# Nanobody substitutions against a Deltaproteobacteria response regulator

The surface this nanobody covers is a patch of helix, strand and loop near the C-terminal end of a response regulator from Deltaproteobacteria bacterium. The target sequence may represent just one domain of the protein.

Target: MASASAGILCALTRSMSNTAKKILIADSNETSRQSLRAFINGLGHEVFEAATGPEVIDRASSIHPDLIMMDLILPGMNGDEATARLKRNMSTRNIPVVINTGWTTACNVEERADRALNAGAAEILYRPFYFPMLRDVLRSYLLA

Starting nanobody (VHH): EVQLVESGGGLVQAGGSLRLSCVASGITLSGIWLAWYRQPPGNERDWVATIHKERTRYADSVKGRFTVSRDNAKNTLYLQMNSLEPEDTATYYCWDQRNRIWGQGTLVTVSS

In silico complex, binder last:
């Protein structure tokens, strides 16, 4: 059982690494996360979720996703600080971080977006999304 | 009122070049996430290029042939299109993500 399973897993892992990607999404709003999960799953990728900033850090380290899509405003740690931590850590610094956020003057969204970019975020996208644009932005970071 | 106005489209032979302009009014383009999109006849809009601060990115289909740039003094976004192919035929739009505003589009037709 174990050796046959290991051989199958090795072959499946090589095949999946050529097509499907792992995407970690972080948003405290469950409805927003479910919508984004459905869209990304429809593109053929596997989705993992986080609801808080610290959870993003923990899951990025354990899952090693191919891309992180993260709300700028998150409980426990906002996306700008989370980005800085991810980019300082050797095991996660190469993971592209796409920040997504709503339009609000609360919580200094514009200032935080600038800090996230300066910390190494790849992109800032503002909700609501034009989904064909989101598809193309994600594709550009996932095609290697 | 915030407006984006594209210009520079037209009919060009395959292998030729065009430079598209997108002039903004009512907003300052400096530092803003901006993109070029194109809509081929009968199809959905496809991403072409993005510029944000010093960062530029391109769709694979145009990489090496198209260059996006911004002139902050003229408040204008540019798309230099070289080595045009019939498949580049489309209406080209500029997009301001922050204000969620499209321009009206400028038609580019590439004849074989």
């Amino acid at each position: 059982m174990a050796s046959a399973s290991a051989g199958i897993l090795c072959a499946l892992t090589r095949s999946m690494s050529n097509t499907a990607k792992k995407i970690l999404i972080a948003d405290s709003n469950e409805t927003s996360r479910q919508s984004l999960r459905a869209f990304i799953n429809g593109l053929g990728h596997e989705v993992f979720e986080a609801a808080t900033g610290p959870e993003v850090i923990d899951r990025a380290s354990s899952i090693h996703p191919d891309l992180i899509m993260m709300d700028l405003i998150l409980p426990g740690m906002n996306g700008d600080e989370a980005t800085a931590r991810l980019k300082r850590n050797m095991s996660t610094r190469n993971i592209p971080v796409v920040i997504n956020t709503g339009w609000t003057t609360a919580c200094n969204v514009e200032e935080r977006a600038d800090r996230a970019l300066n910390a190494g975020a790849a992109e800032i996208l503002y909700r609501p999304f034009y989904f064909p644009m989101l598809r193309d932005v994600l594709r550009s970071y996932l095609l290697a | 009122e915030v407006q984006l106005v594209e210009s520079g489209g037209g009919l060009v032979q395959a292998g030729g070049s065009l430079r598209l302009s997108c002039v903004a009014s009512g907003i300052t383009l400096s530092g803003i996430w901006l993109a070029w999109y194109r809509q081929p006849p009968g199809n959905e809009r496809d991403w072409v290029a993005t510029i944000h601060k010093e960062r530029t990115r391109y769709a694979d289909s145009v990489k090496g042939r198209f260059t996006v740039s911004r002139d902050n003094a003229k408040n204008t976004l540019y798309l230099q299109m070289n080595s045009l192919e019939p498949e580049d035929t489309a209406t080209y739009y500029c997009w301001d993500q922050r204000n969620r505003i499209w321009g009206q589009g400028t038609l580019v037709t590439v004849s074989s």

All structures and binding effects here come from computation, not measurement. Residues are numbered sequentially along each chain, without an antibody numbering scheme. Each variant carries one substitution in the binder and is compared with the parent sequence, the best design up to that point. The starting design cannot be placed on the target with confidence.

## R98Q in CDR3

What happens when R98Q exchanges a positive charge for a neutral amide? Predicted affinity decreases. Neither the parent sequence nor the variant has a reliable pose, so contacts cannot explain the difference. R98 stays.

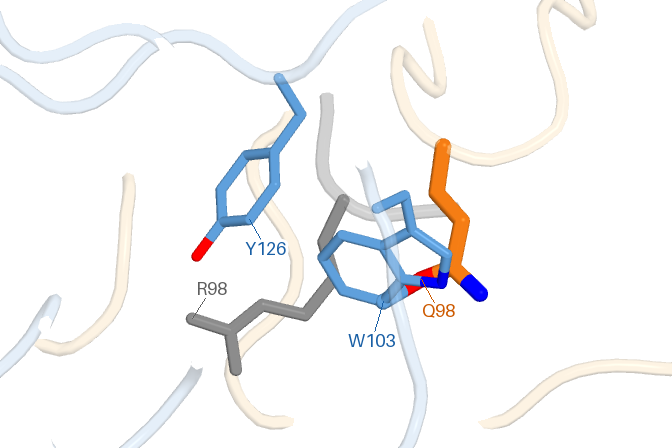
R98Q near target W103 and Y126, with the old side chain gray, the new one orange and target residues blue. The close-ups each come from a single predicted structure, whose polar contacts are dashed; some don't hold up in repeat predictions, and the text doesn't count them.

## R57Y in CDR2

How does the binder respond to an aromatic ring, introduced by R57Y? The substitution is expected to hurt. Placement is uncertain with either residue, leaving no particular interaction to blame, and R57 is retained.

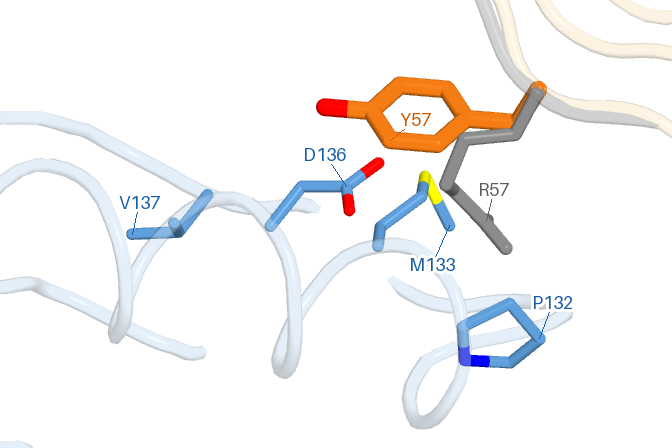
R57Y with target P132, M133, D136 and V137, the old binder laid onto the new pose.

## R50 in place of T50

What does T50R, which puts a long, positive side chain in CDR2, do? Predicted affinity increases greatly, and a confident pose emerges. R50 forms a salt bridge with target E123, hydrogen bonds to S140, and lies against E123 and V137.

Arginine plausibly suits this spot because its hydrocarbon stem can cover valine while its charged tip reaches polar partners, a span threonine lacks. This variant becomes the parent sequence.

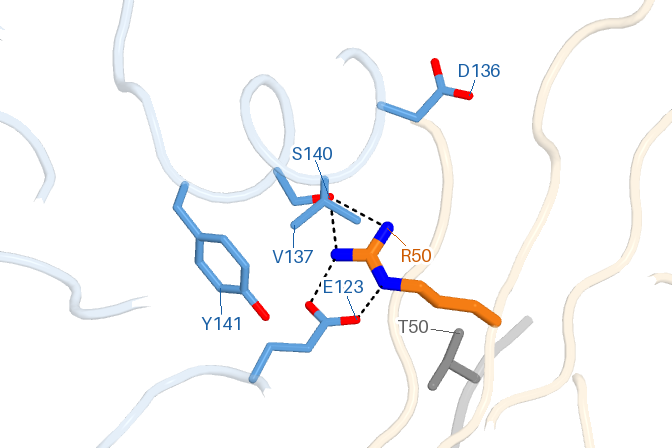
T50R among target E123, D136, V137, S140 and Y141.

## W33Q in CDR1

What follows when W33Q replaces a large ring with a flexible amide? The variant is much less likely to bind, by the model. W33 hydrogen bonds to target E123 and rests on L125 and M133. Q33 gives these up for a hydrogen bond to the backbone of target I124, and binder R55 loses its bond to the target's A122 backbone.

Tryptophan offers a hydrogen bond donor and a broad nonpolar face together, and glutamine probably cannot replace that face. W33 stays.

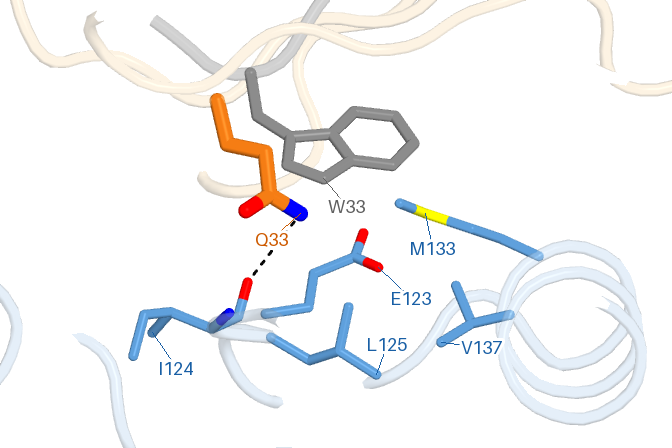
W33Q beside target E123, I124, L125, M133 and V137.

## S30E in CDR1

Does adding a negative charge through S30E matter? Predicted affinity is essentially unchanged. Neither serine nor glutamate keeps steady contact with the target, which fits the neutral result. The parent sequence keeps S30.

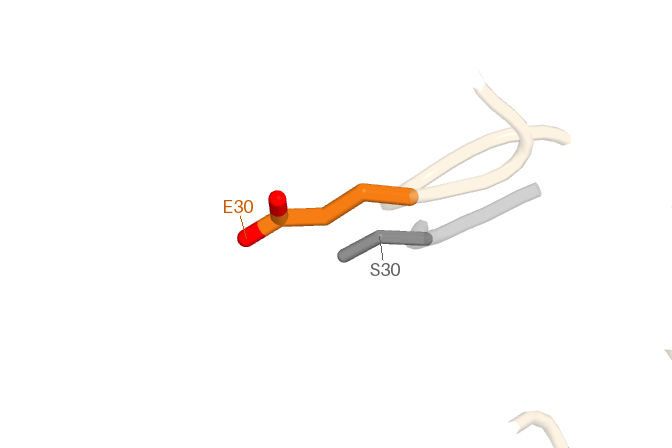
S30E, with no target residue near enough to draw.

## R50Y in CDR2

How does tyrosine compare with arginine in R50Y? The predicted effect is strongly negative. Y50 hydrogen bonds to target E123 and touches M133, but the salt bridge, the S140 bond and the V137 contact disappear.

The pose also shifts. Binder W33 leaves target L125 for Y126 and the I124 backbone, binder W47 moves from target D136 to Y130, and binder R55 stops resting on target L117. A neutral hydrogen bond to E123 appears to be a poor replacement for charge pairing, so R50 remains.

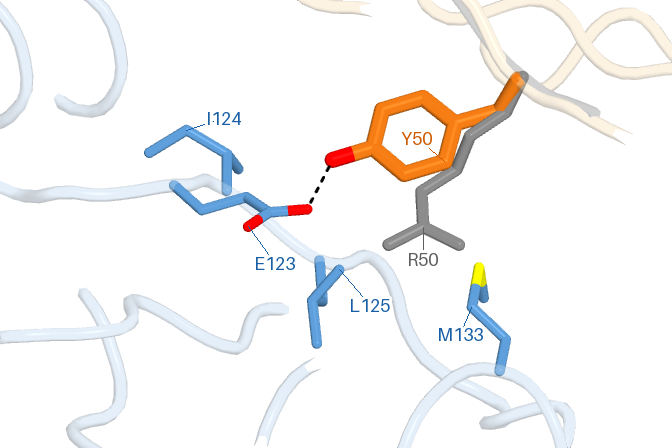
R50Y with target E123, I124, L125 and M133, the old binder laid onto the new pose.

## R50Q in CDR2

What about R50Q, which is polar and flexible but uncharged? It is predicted to impair binding severely, and the pose is no longer dependable. Glutamine is shorter than arginine and cannot form the salt bridge with target E123. Taken with threonine and tyrosine, this suggests that the position needs both reach and positive charge. R50 is kept.

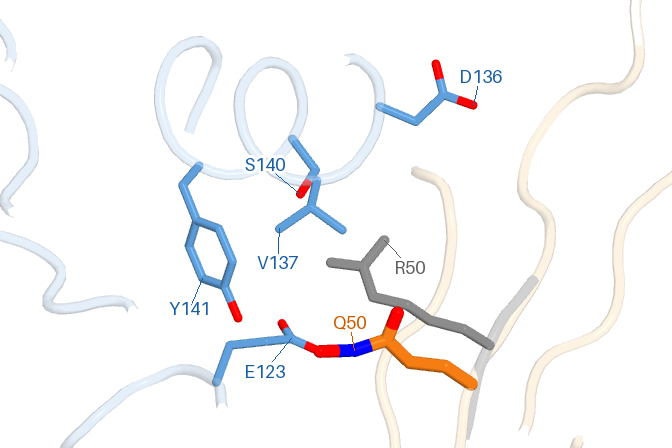
R50Q among target E123, D136, V137, S140 and Y141.

## R98T in CDR3

What comes of shortening the side chain with R98T? Predicted affinity decreases. T98 touches target W103, as R98 does, so the differences lie elsewhere. Binder Q97 gains a hydrogen bond to the target's P128 backbone but stops packing against Y126, and binder R55 loses its bond to the A122 backbone.

Reduced coverage of target Y126 may account for the cost. The substitution is dropped.

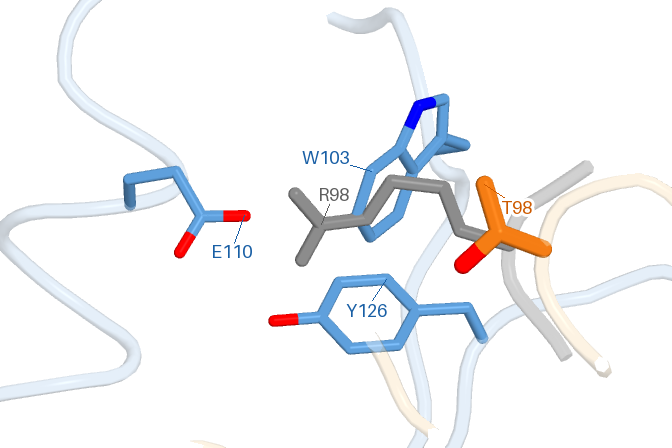
R98T near target W103, E110 and Y126.

## R98Q alongside R50

How does R98Q fare now that the parent sequence carries R50? This time it is predicted to improve binding. Q98 keeps the contact with target W103 and adds one with Y126, although binder R55 again loses its bond to the target's A122 backbone.

A flat amide can lie against aromatic rings, and the added Y126 contact may explain the gain. The contrast with the same substitution in the starting design suggests that the benefit depends on an established pose. Q98 joins R50 in the parent sequence.

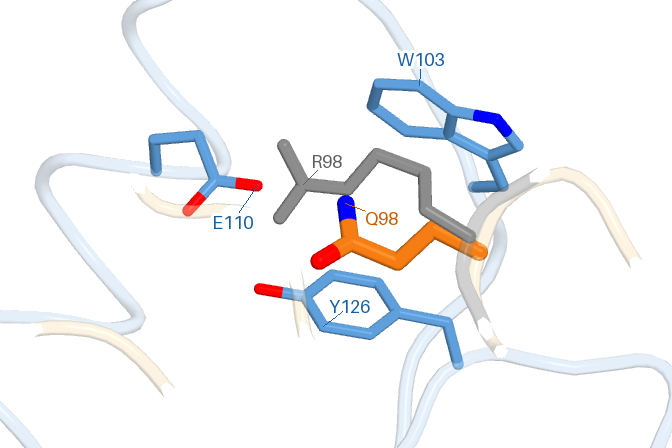
R98Q near target W103, E110 and Y126.

## W33R in CDR1

What does W33R do by placing another positive charge near target E123? It is expected to hurt badly, and no trustworthy pose remains. Arginine could in principle pair with the glutamate, but it probably covers target L125 and M133 poorly compared with tryptophan, and may repel binder R50. W33 is retained.

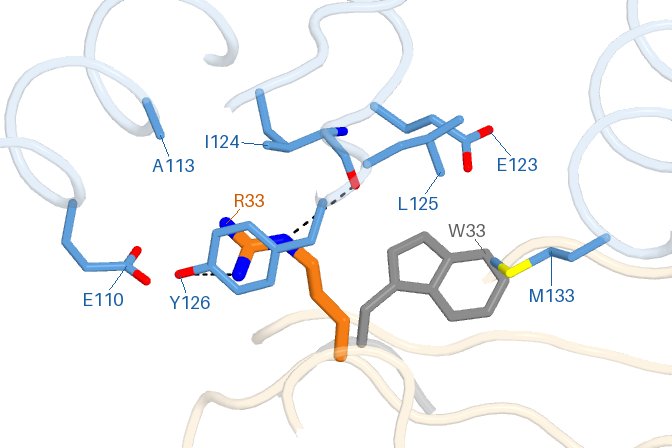
W33R with target E110, A113, E123, I124, L125, Y126 and M133.

## Q97Y in CDR3

What is the effect of the bulkier side chain in Q97Y? Predicted affinity falls sharply, and the binder's position becomes uncertain. Q97 hydrogen bonds to the backbone of target Y126 while fitting against Y126 and M133. A rigid ring may be unable to occupy that space and satisfy the backbone too. Q97 stays.

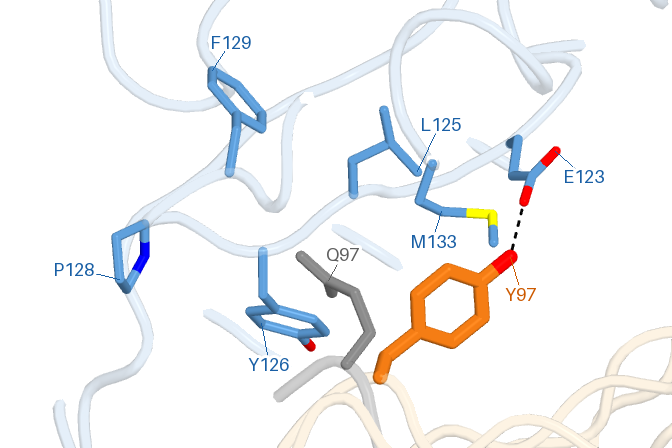
Q97Y among target E123, L125, Y126, P128, F129 and M133.

## W33Y in CDR1

How does a different aromatic residue perform in W33Y? The variant is less likely to bind, by the model, though the loss is milder than with glutamine or arginine. Y33 preserves the hydrogen bond to target E123 and the packing on L125 and M133, so the contacts alone do not explain the decline. Its smaller ring may cover the nonpolar patch less fully. The parent sequence keeps W33.

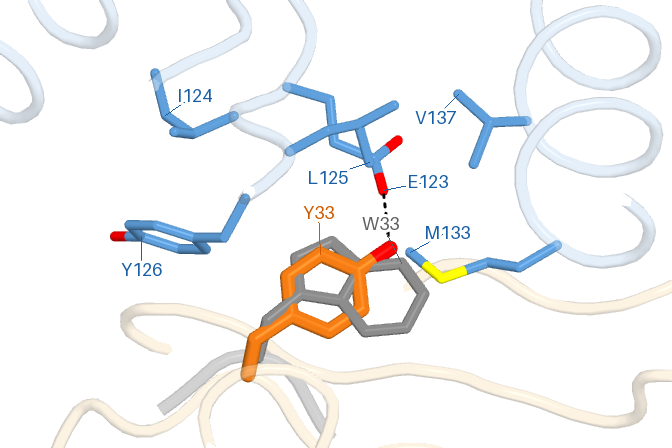
W33Y beside target E123, I124, L125, Y126, M133 and V137.

## W95H in CDR3

What happens when W95H brings in a smaller, more polar ring? The predicted effect is large and negative. W95 lies against target Y130 and M133, whereas the histidine variant cannot be placed reliably. Those side chains likely favor tryptophan's wide hydrophobic surface, and W95 remains.

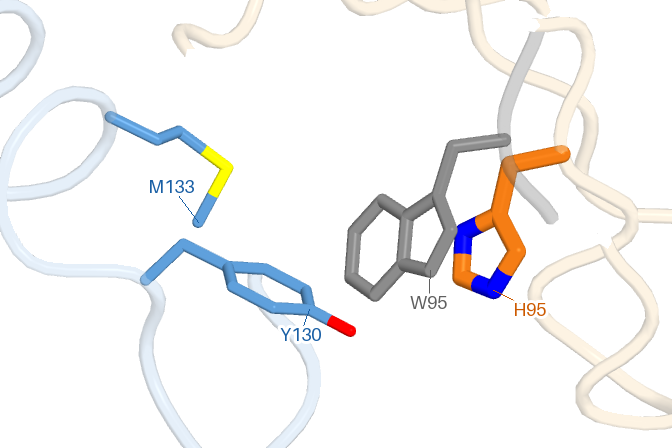
W95H next to target Y130 and M133.

## R100M in CDR3

Does removing a charge with R100M make a difference? The variant is about as likely to bind as the parent sequence, by the model. R100 touches target P128, while M100 touches Y130 instead. The exchange seems roughly even, implying that charge is not essential here. R100 is kept.

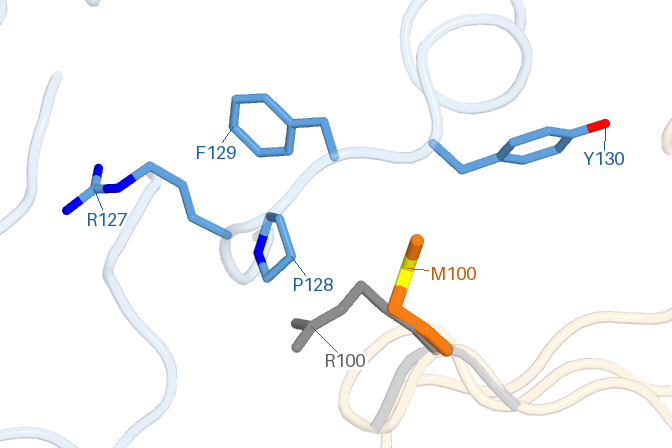
R100M near target R127, P128, F129 and Y130.

## E54G in CDR2

What results when E54G removes an acidic side chain altogether? The substitution is expected to help. Neither residue touches the target steadily, and binder W95 even loses contact with target M133, so the contacts do not account for the gain.

Glycine may ease the CDR2 turn, or removing glutamate may reduce repulsion from target E110 and D114, but both ideas are conjecture. G54 enters the parent sequence.

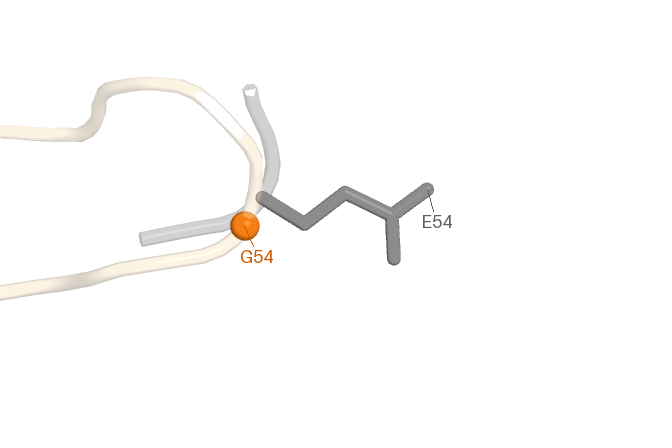
E54G, with no target residue within drawing range.

## Q98D in CDR3

How does a short, acidic side chain fare in Q98D? Predicted affinity decreases steeply. D98 still touches target W103 but no longer Y126. That tyrosine also loses its packing with binder Q97 and its hydrogen bond with binder H52, which now bonds to the target's I124 backbone.

New contacts from binder W33 to target V137 and binder Y37 to target D136 evidently do not compensate. As with threonine, a short residue here seems to loosen the hold on Y126. Q98 stays.

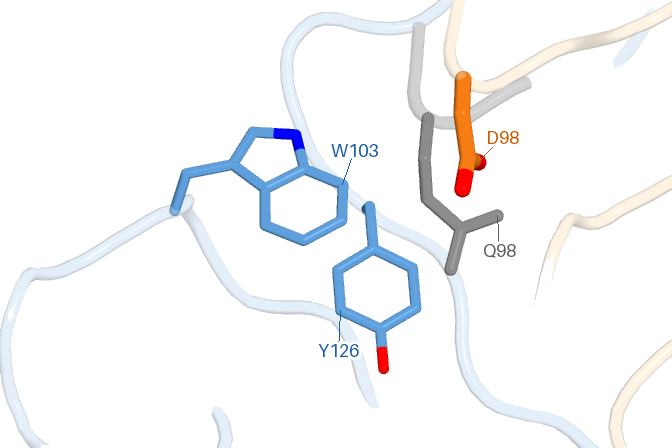
Q98D beside target W103 and Y126.

## What this target favors

The best design combines T50R, R98Q and E54G. It has a confident modelled interface and is much more likely to bind than the starting design, by the model.

Final nanobody: EVQLVESGGGLVQAGGSLRLSCVASGITLSGIWLAWYRQPPGNERDWVARIHKGRTRYADSVKGRFTVSRDNAKNTLYLQMNSLEPEDTATYYCWDQQNRIWGQGTLVTVSS

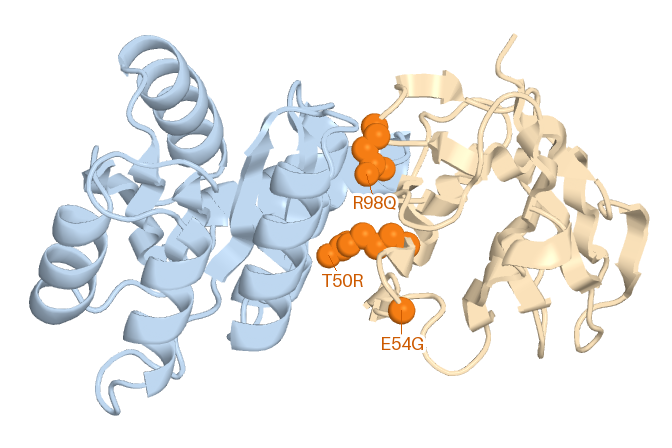
The final complex, with the target pale blue, the binder pale orange and side chains that differ from the start as orange spheres.

The predictions favor a long, positive side chain at binder position 50 to pair with target E123. They favor tryptophan at 33, over target L125 and M133, and at 95, against target Y130. Glutamines at 97 and 98 suit target Y126, with Q97 bonding to its backbone and Q98 also reaching W103. Glycine is preferred to glutamate at 54, while 30 and 100 tolerate the substitutions tried.

Other modelled contacts surround this core, though their individual value is not established. Binder K53 forms salt bridges with target E110 and D114, H52 bonds to Y126, R55 to the backbone of L117 and A121, and R57 to Y141. In the framework, binder Y37 and W102 meet target Y130, and W47 meets D136.

The predictions argue against neutral residues at 50, smaller or more polar replacements for the tryptophans at 33 and 95, a bulky ring at 97, and short or acidic side chains at 98.